Q: How does a nanobody grip a helical surface made mostly of alanine, valine, leucine and serine, with a few charges among them? That is the problem at this site on an ANTAR domain-containing protein from Micromonospora.

The target is: MESGRPIDGAPPRVDCRRVARCLRSMSLFAEGAAAMALALGREDAVSCAVVLSAVLRSAAEVVEGPLRP

The starting nanobody is: DVQLVESGGGLVQPGGSLRLSCAASGFTFSNYLMSWFRQAPGKEREFIGAISPSGARTYYADSEKGRFTISRDNSKNTLYLQMNSLRPEDTAVYYCAALDLRVYDPSRHKLYWGQGTLVTVSS

Computed backbone of the complex, before any changes:
């Protein structure tokens, strides 16, 4: 049914749903980093963690597409 | 227009308990990481803990583990801090704060603060 083994050198197909779940999981780790940055009083680290979390969440949405059920 | 209003502060005896509330309005509460801070007279503002947007994860400063519990009710747009086994050293103004985790604009990567509620622990 599914194949992760290209036969003629074509690149492997990307499973968009699996990638999206991975990106959302990474976004949750960035959320934890934001909380840690707050605990350490590091305002610069807070901004970095928020940007990372937002970028990862947006990337997951793009990869999965706007019309998913 | 973000608004955070703390309540529940007051005078309590050592060893007592107190529950603080933070009512939120003007934003989608369930998108925000919420946190509690405090500031004792003559000291810098100190992080107490934070809670994830869904409420599934909580983060506490090491010094406060075991005595304080953070929770939230997203249906009521309210953040809570349960404080037990209070000590005179817990006397401070307690603040809630909100961090938007869904914006790219760096100007919005700041905490929005409440006005604070005073907690005094004294015999």
């Amino acid at each position: 049914m599914e194949s992760g083994r290209p036969i003629d050198g074509a690149p492997p197909r990307v499973d968009c749903r699996r990638v999206a779940r991975c990106l959302r999981s990474m976004s949750l780790f960035a959320e934890g980093a934001a909380a840690m940055a707050l605990a350490l009083g590091r305002e610069d680290a807070v901004s970095c963690a928020v940007v990372l979390s937002a970028v990862l969440r947006s990337a997951a949405e793009v990869v999965e597409g706007p019309l998913r059920p | 227009d973000v608004q955070l209003v703390e309540s529940g502060g007051g005078l309590v005896q050592p060893g007592g308990s107190l529950r603080l509330s933070c009512a939120a309005s003007g934003f989608t509460f369930s998108n925000y990481l919420m946190s509690w801070f405090r500031q004792a007279p003559g000291k810098e503002r100190e992080f107490i803990g934070a809670i994830s947007p869904s409420g599934a994860r909580t983060y506490y400063a090491d010094s406060e583990k075991g005595r304080f519990t953070i929770s939230r009710d997203n249906s009521k747009n309210t953040l809570y801090l349960q404080m037990n086994s209070l000590r005179p050293e817990d006397t401070a103004v307690y603040y809630c704060a909100a961090l938007d985790l869904r914006v790219y604009d760096p100007s919005r990567h700041k905490l929005y603060w409440g006005q604070g509620t005073l907690v005094t622990v004294s015999s």

A: Comparing mutants with the incumbent, the best design so far, offers clues. All structures and outcomes here are computed, with no experimental check. Numbering is sequential along each chain, not by antibody convention.

Q: Binder S52 in CDR2 grazes target E31. In CDR3, D100 grazes target V50 and R102 forms a salt bridge with target E61. What do S52R, D100G and R102K do?

A: Predicted binding is reduced, and the binder's placement becomes uncertain. Glycine may loosen the loop, but no swap is isolated.

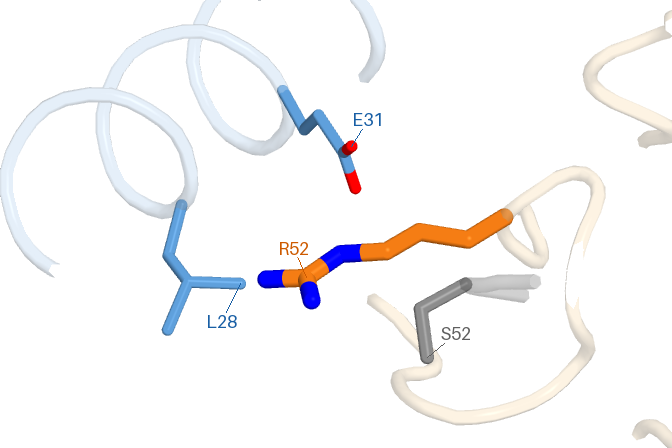
S52R near target L28 and E31, with the old side chain gray, the new orange and target residues blue. Here and below, any dashes link polar atoms that lie close in one sampled model; the description keeps to bonds found in a majority of the models.

Q: What about S52Y with the CDR3 swaps V103I and H109N? V103 brushes target V50, while H109 lies against target S47 and V50, hydrogen-bonding to the serine.

A: Computed binding goes down sharply. No reliable pose emerges, so the cause stays open.

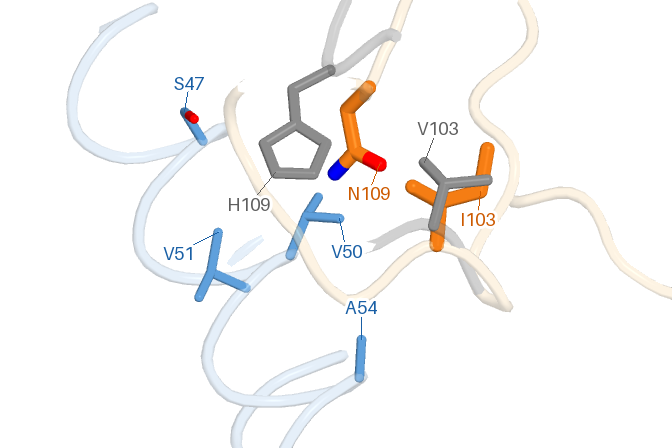
H109N and V103I, overlaid on the earlier pose, near target S47, V50, V51 and A54.

Q: And S35G, L101I and Y104F? S35 in CDR1 skims target L38. In CDR3, L101 meets target E31 and makes a backbone hydrogen bond to target R57; Y104 covers target A54 and V55 and hydrogen-bonds to S58.

A: Predicted binding is essentially unchanged. Both hydrogen bonds go and G35 makes no lasting contact, but I101 reaches target V50, perhaps compensating.

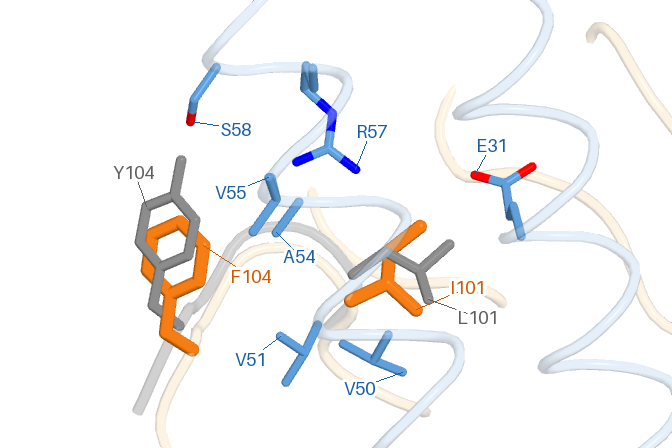
L101I and Y104F with target E31, V50, A54, V55, R57 and S58.

Q: What if that leucine beside target E31 changes alone, as L101M?

A: Predicted affinity increases, making this the incumbent. M101 keeps leucine's contacts and adds target V50. Its flexible, unbranched chain probably reaches further without disturbing the backbone hydrogen bond.

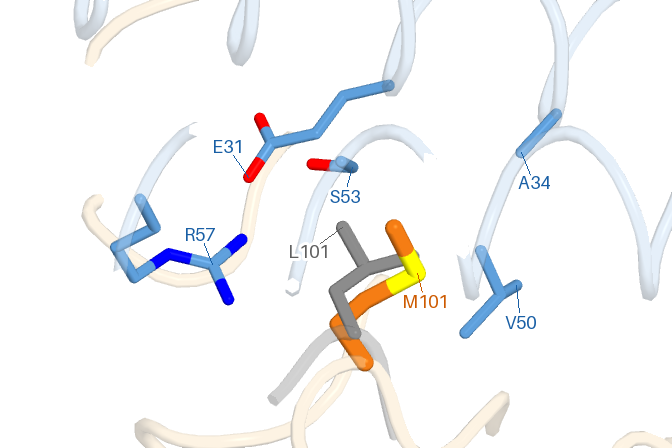
L101M among target E31, A34, V50, S53 and R57.

Q: How does M101F fare in that spot against target E31 and V50?

A: It is predicted to diminish binding greatly. The ring reaches target A34, but the backbone bond disappears, and binder P53, R102 and Y104 lose their packing with target E31, R57 and V55, respectively. Rigid bulk may displace the binder.

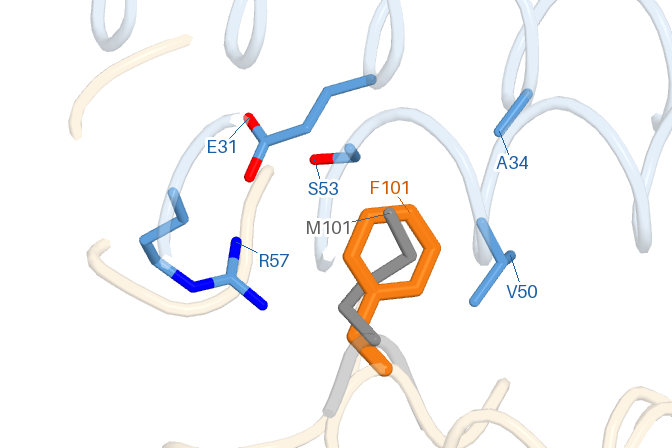
M101F among target E31, A34, V50, S53 and R57.

Q: P53 in CDR2 rests on target E31; in CDR3, L99 contacts target V46 and V50, and L111 target L38. What follows from P53E, L99I and L111G?

A: This mutant is far less likely to bind, by the model, and has no dependable pose. Repulsion from target E31 and loss of the L111 side chain are both plausible causes.

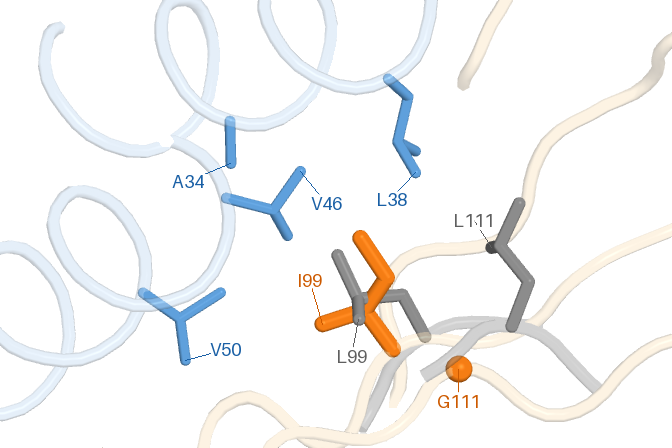
L99I and L111G near target A34, L38, V46 and V50.

Q: And Y59L, D100L and R102Y? Y59 in CDR2 covers target G32 and A35 and hydrogen-bonds to the target's L28 backbone. D100 skims target V50, and R102 now leans on target R57.

A: Predicted affinity decreases steeply. Without a trustworthy pose, the three effects cannot be separated.

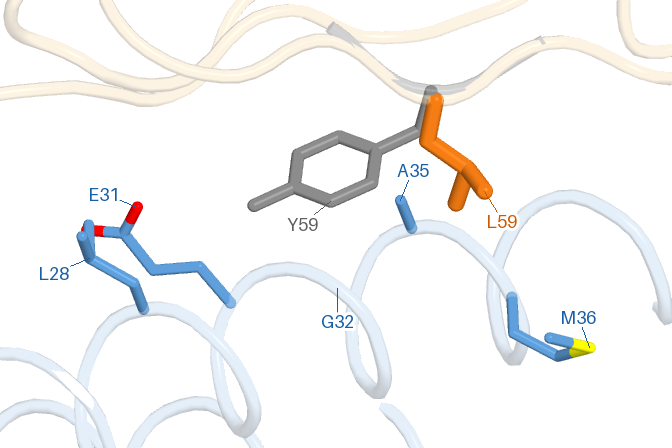
Y59L, overlaid on the earlier pose, near target L28, E31, G32, A35 and M36.

Q: What does L99F do where leucine meets target V46 and V50?

A: Computed binding goes far down. F99 adds target S47 and binder Y59 hydrogen-bonds to target E31, but P53 loses its packing with target E31, and Y104 with target V55. The ring seems too large to fit without shifting other contacts.

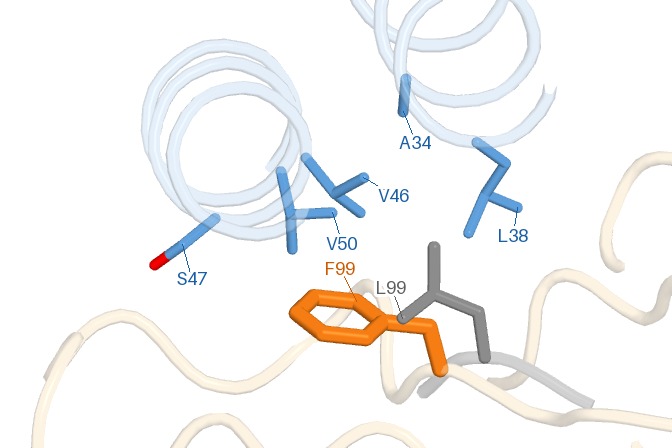
L99F with target A34, L38, V46, S47 and V50.

Q: Binder S35 only grazes target L38. What about S35E?

A: Predicted binding is greatly reduced, leaving the placement unsure. A longer, charged side chain is probably costly to bury beside leucine.

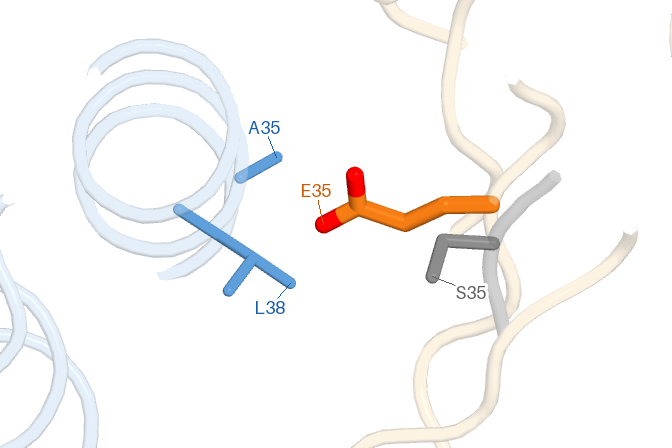
S35E beside target A35 and L38.

Q: What happens with M101D, replacing the methionine against target E31 and V50?

A: Predicted affinity decreases sharply, and no credible pose remains. Aspartate likely gives up nonpolar packing while repelling target E31.

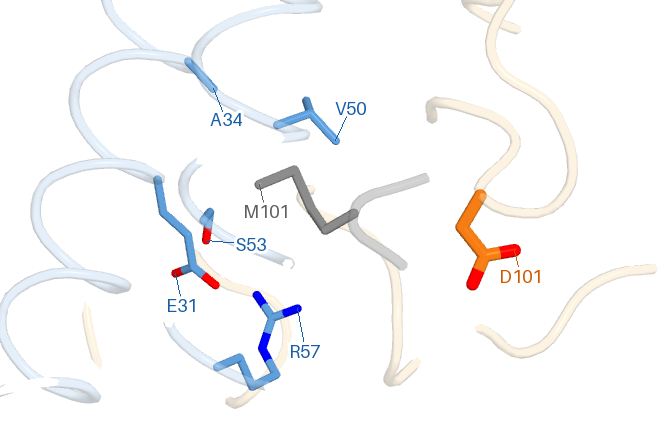
M101D, overlaid on the earlier pose, near target E31, A34, V50, S53 and R57.

Q: And the uncharged M101N, in the same place?

A: It too is far less likely to bind, by the model, again without a settled pose. Charge alone therefore cannot explain both results; short polar side chains appear unsuitable here.

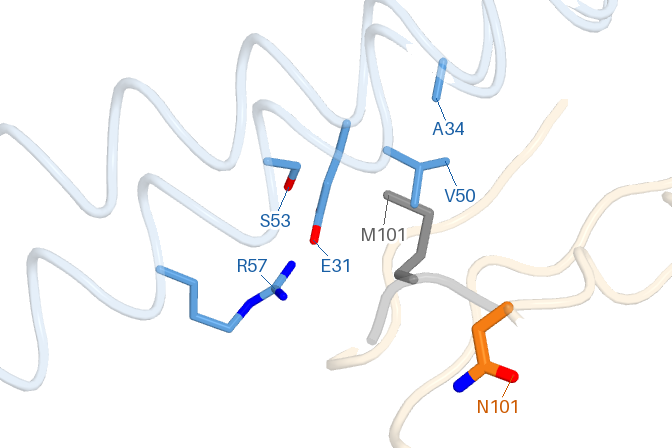
M101N, overlaid on the earlier pose, near target E31, A34, V50, S53 and R57.

Q: Y59N replaces the tyrosine contacting target L28, G32 and A35. What results?

A: Computed binding stays about level. N59 retains only target A35, suggesting that the ring and its hydrogen bond are dispensable.

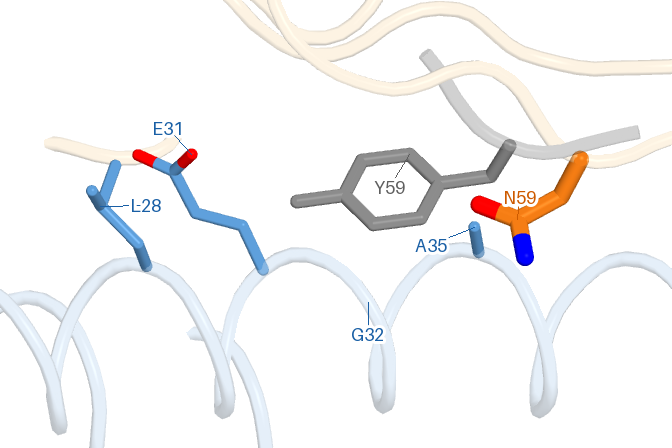
Y59N near target L28, E31, G32 and A35.

Q: What about P53N, where proline rests on target E31?

A: The swap is predicted to diminish binding. N53 hardly reaches that glutamate, though binder L33 now contacts it. Proline may supply both packing and a stiffer loop.

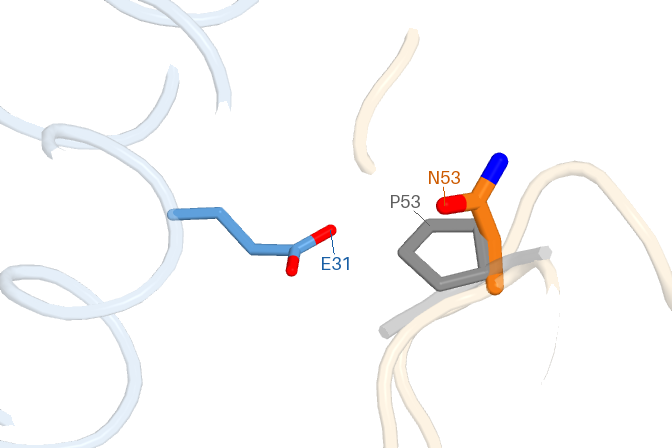
P53N beside target E31.

Q: The binder's own R57, in CDR2, touches target L28. How does R57M fare with V103T, near target V50, and Y104F, over target A54, V55 and S58?

A: Predicted binding is improved, and all three swaps join M101 in the incumbent. M57 has no persistent contact, T103 skims target V50 and A54, and F104 keeps its packing without the hydrogen bond. M101 gains target A34 and S53, including a backbone bond to the serine, while R102 escapes the like charge of target R57. Those shifts may help, but no single swap earns the credit.

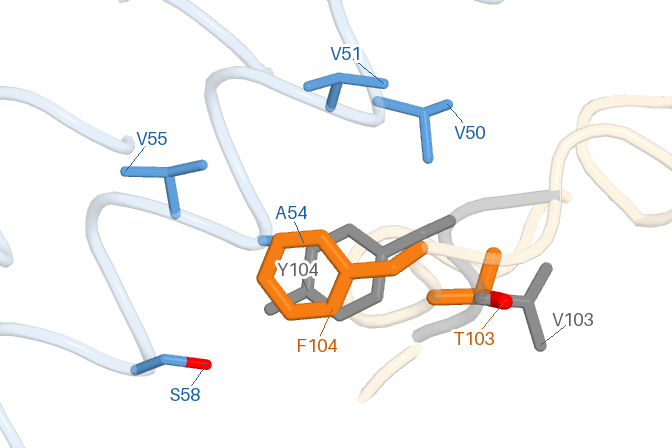
Y104F and V103T with target V50, V51, A54, V55 and S58.

Q: What does H109V do, given histidine's hydrogen bond to target S47?

A: Predicted affinity holds roughly steady, so the incumbent stays. V109 still meets target S47 and V50; binder P106 gains target V51, and F104 target S58. That packing may offset the lost bonds to target S47 and S53 and R102's renewed approach to target R57.

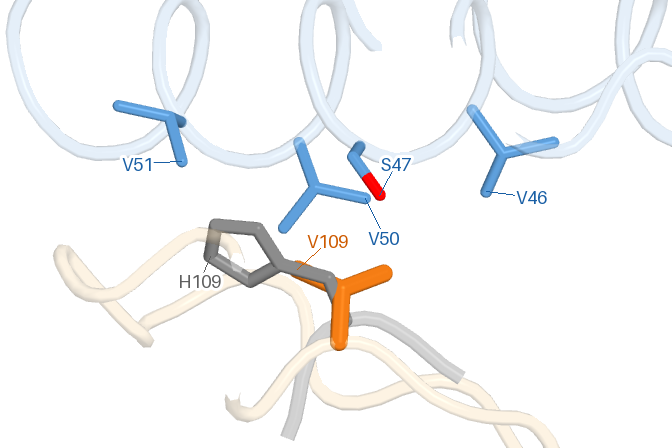
H109V with target V46, S47, V50 and V51.

Q: And F104N, where the ring covers target A54 and V55?

A: Computed binding goes down. N104 holds no stable contact, and M101 loses target S53. A short amide probably cannot cover this nonpolar patch.

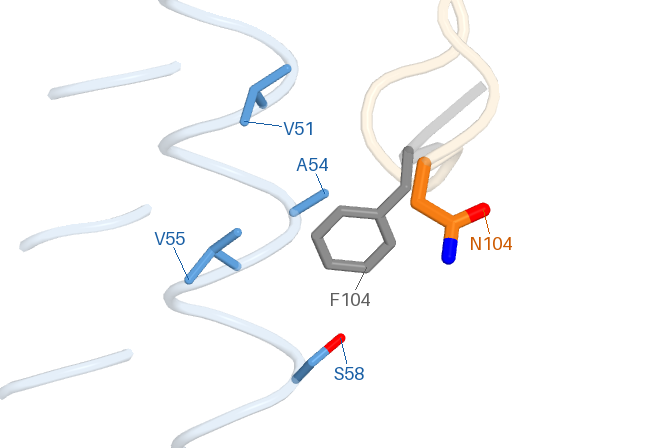
F104N near target V51, A54, V55 and S58.

Q: How about L99I, T103V and F104T, at positions spanning target V46, V50, A54 and V55?

A: Predicted binding is reduced. I99 trades target V46 for L38, V103 stays peripheral, and T104 still meets target A54 and V55. P53 loses target E31, and M101 loses target A34 while its backbone bond returns to target R57. The altered shapes may seat the loop less well, though the responsible swap is unclear.

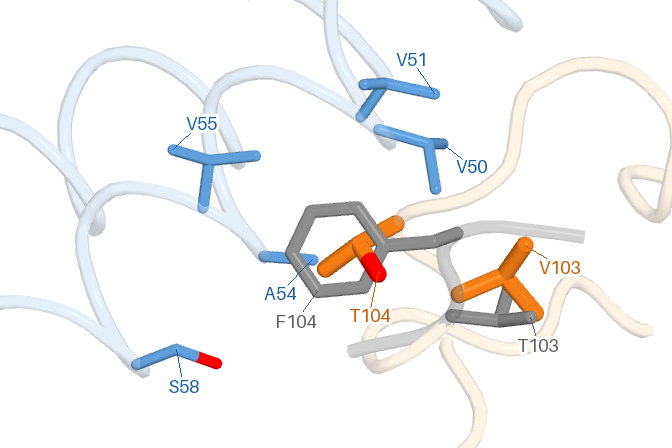
F104T and T103V with target V50, V51, A54, V55 and S58.

Q: What of T103V, F104Y and H109V? T103 skims target V50 and A54, F104 covers target A54 and V55, and H109 bonds to target S47.

A: Together they are predicted to boost binding, giving a new incumbent. Y104 regains its hydrogen bond to target S58, V109 sits against target S47 and V50, and P106 meets target V51. V103 touches only lightly, and M101 bonds to target R57 instead of S53. Since H109V alone changes little, the benefit may depend on the combination.

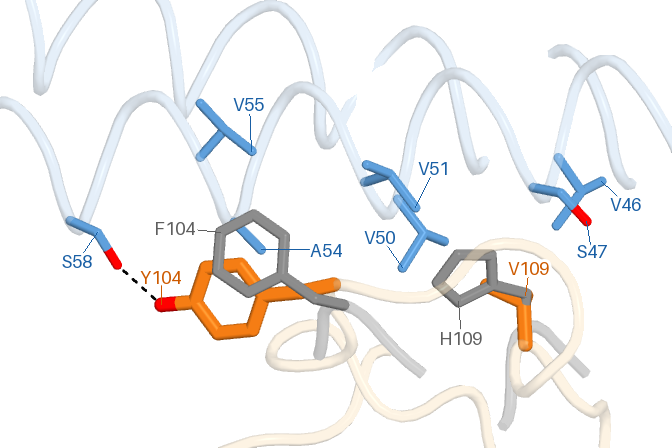
F104Y and H109V with target S47, V50, V51, A54, V55 and S58.

Q: And D100N, V103P and Y104L? The first two positions graze target V50, while Y104 contacts target A54, V55 and S58.

A: Predicted binding is about unchanged, and the swaps are not kept. N100 and P103 remain marginal, L104 keeps target A54 and V55 without S58, and M101 adds target A34. Nonpolar coverage seems to matter more than the hydroxyl.

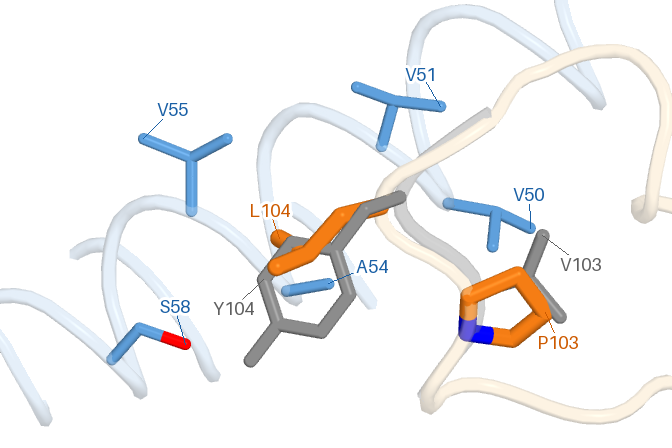
Y104L and V103P with target V50, V51, A54, V55 and S58.

Q: Which design is best overall?

A: The one carrying R57M, L101M and H109V relative to the start. Its predicted binding is greatly improved, and its interface is modelled with confidence.

Its sequence is: DVQLVESGGGLVQPGGSLRLSCAASGFTFSNYLMSWFRQAPGKEREFIGAISPSGAMTYYADSEKGRFTISRDNSKNTLYLQMNSLRPEDTAVYYCAALDMRVYDPSRVKLYWGQGTLVTVSS

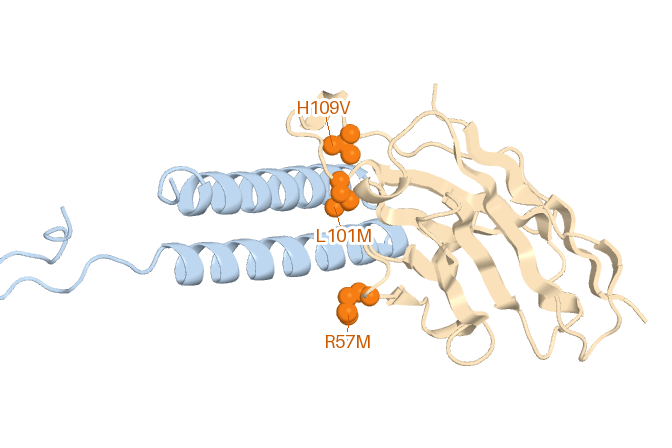
The final complex, target pale blue and binder pale orange, with side chains differing from the start as orange spheres.

Q: What does this target want from a binder?

A: The predictions favor well-fitted nonpolar side chains, mostly in CDR3. Leucine suits binder position 99, against target V46 and V50, and methionine suits 101, between target E31 and V50. Position 104 should cover target A54 and V55, as tyrosine, phenylalanine and leucine each do in some settings. Valine or histidine fits at 109, and proline is preferred at 53, whereas 59 tolerates asparagine. Framework F47 and CDR3 L111 contact target L38, and P106 meets target V51, though none is varied alone.

The predictions disfavor phenylalanine at binder positions 99 and 101, short polar residues at 101, asparagine at 53 or 104, and glutamate at 35. A new contact appears to be worth little if it unseats the others.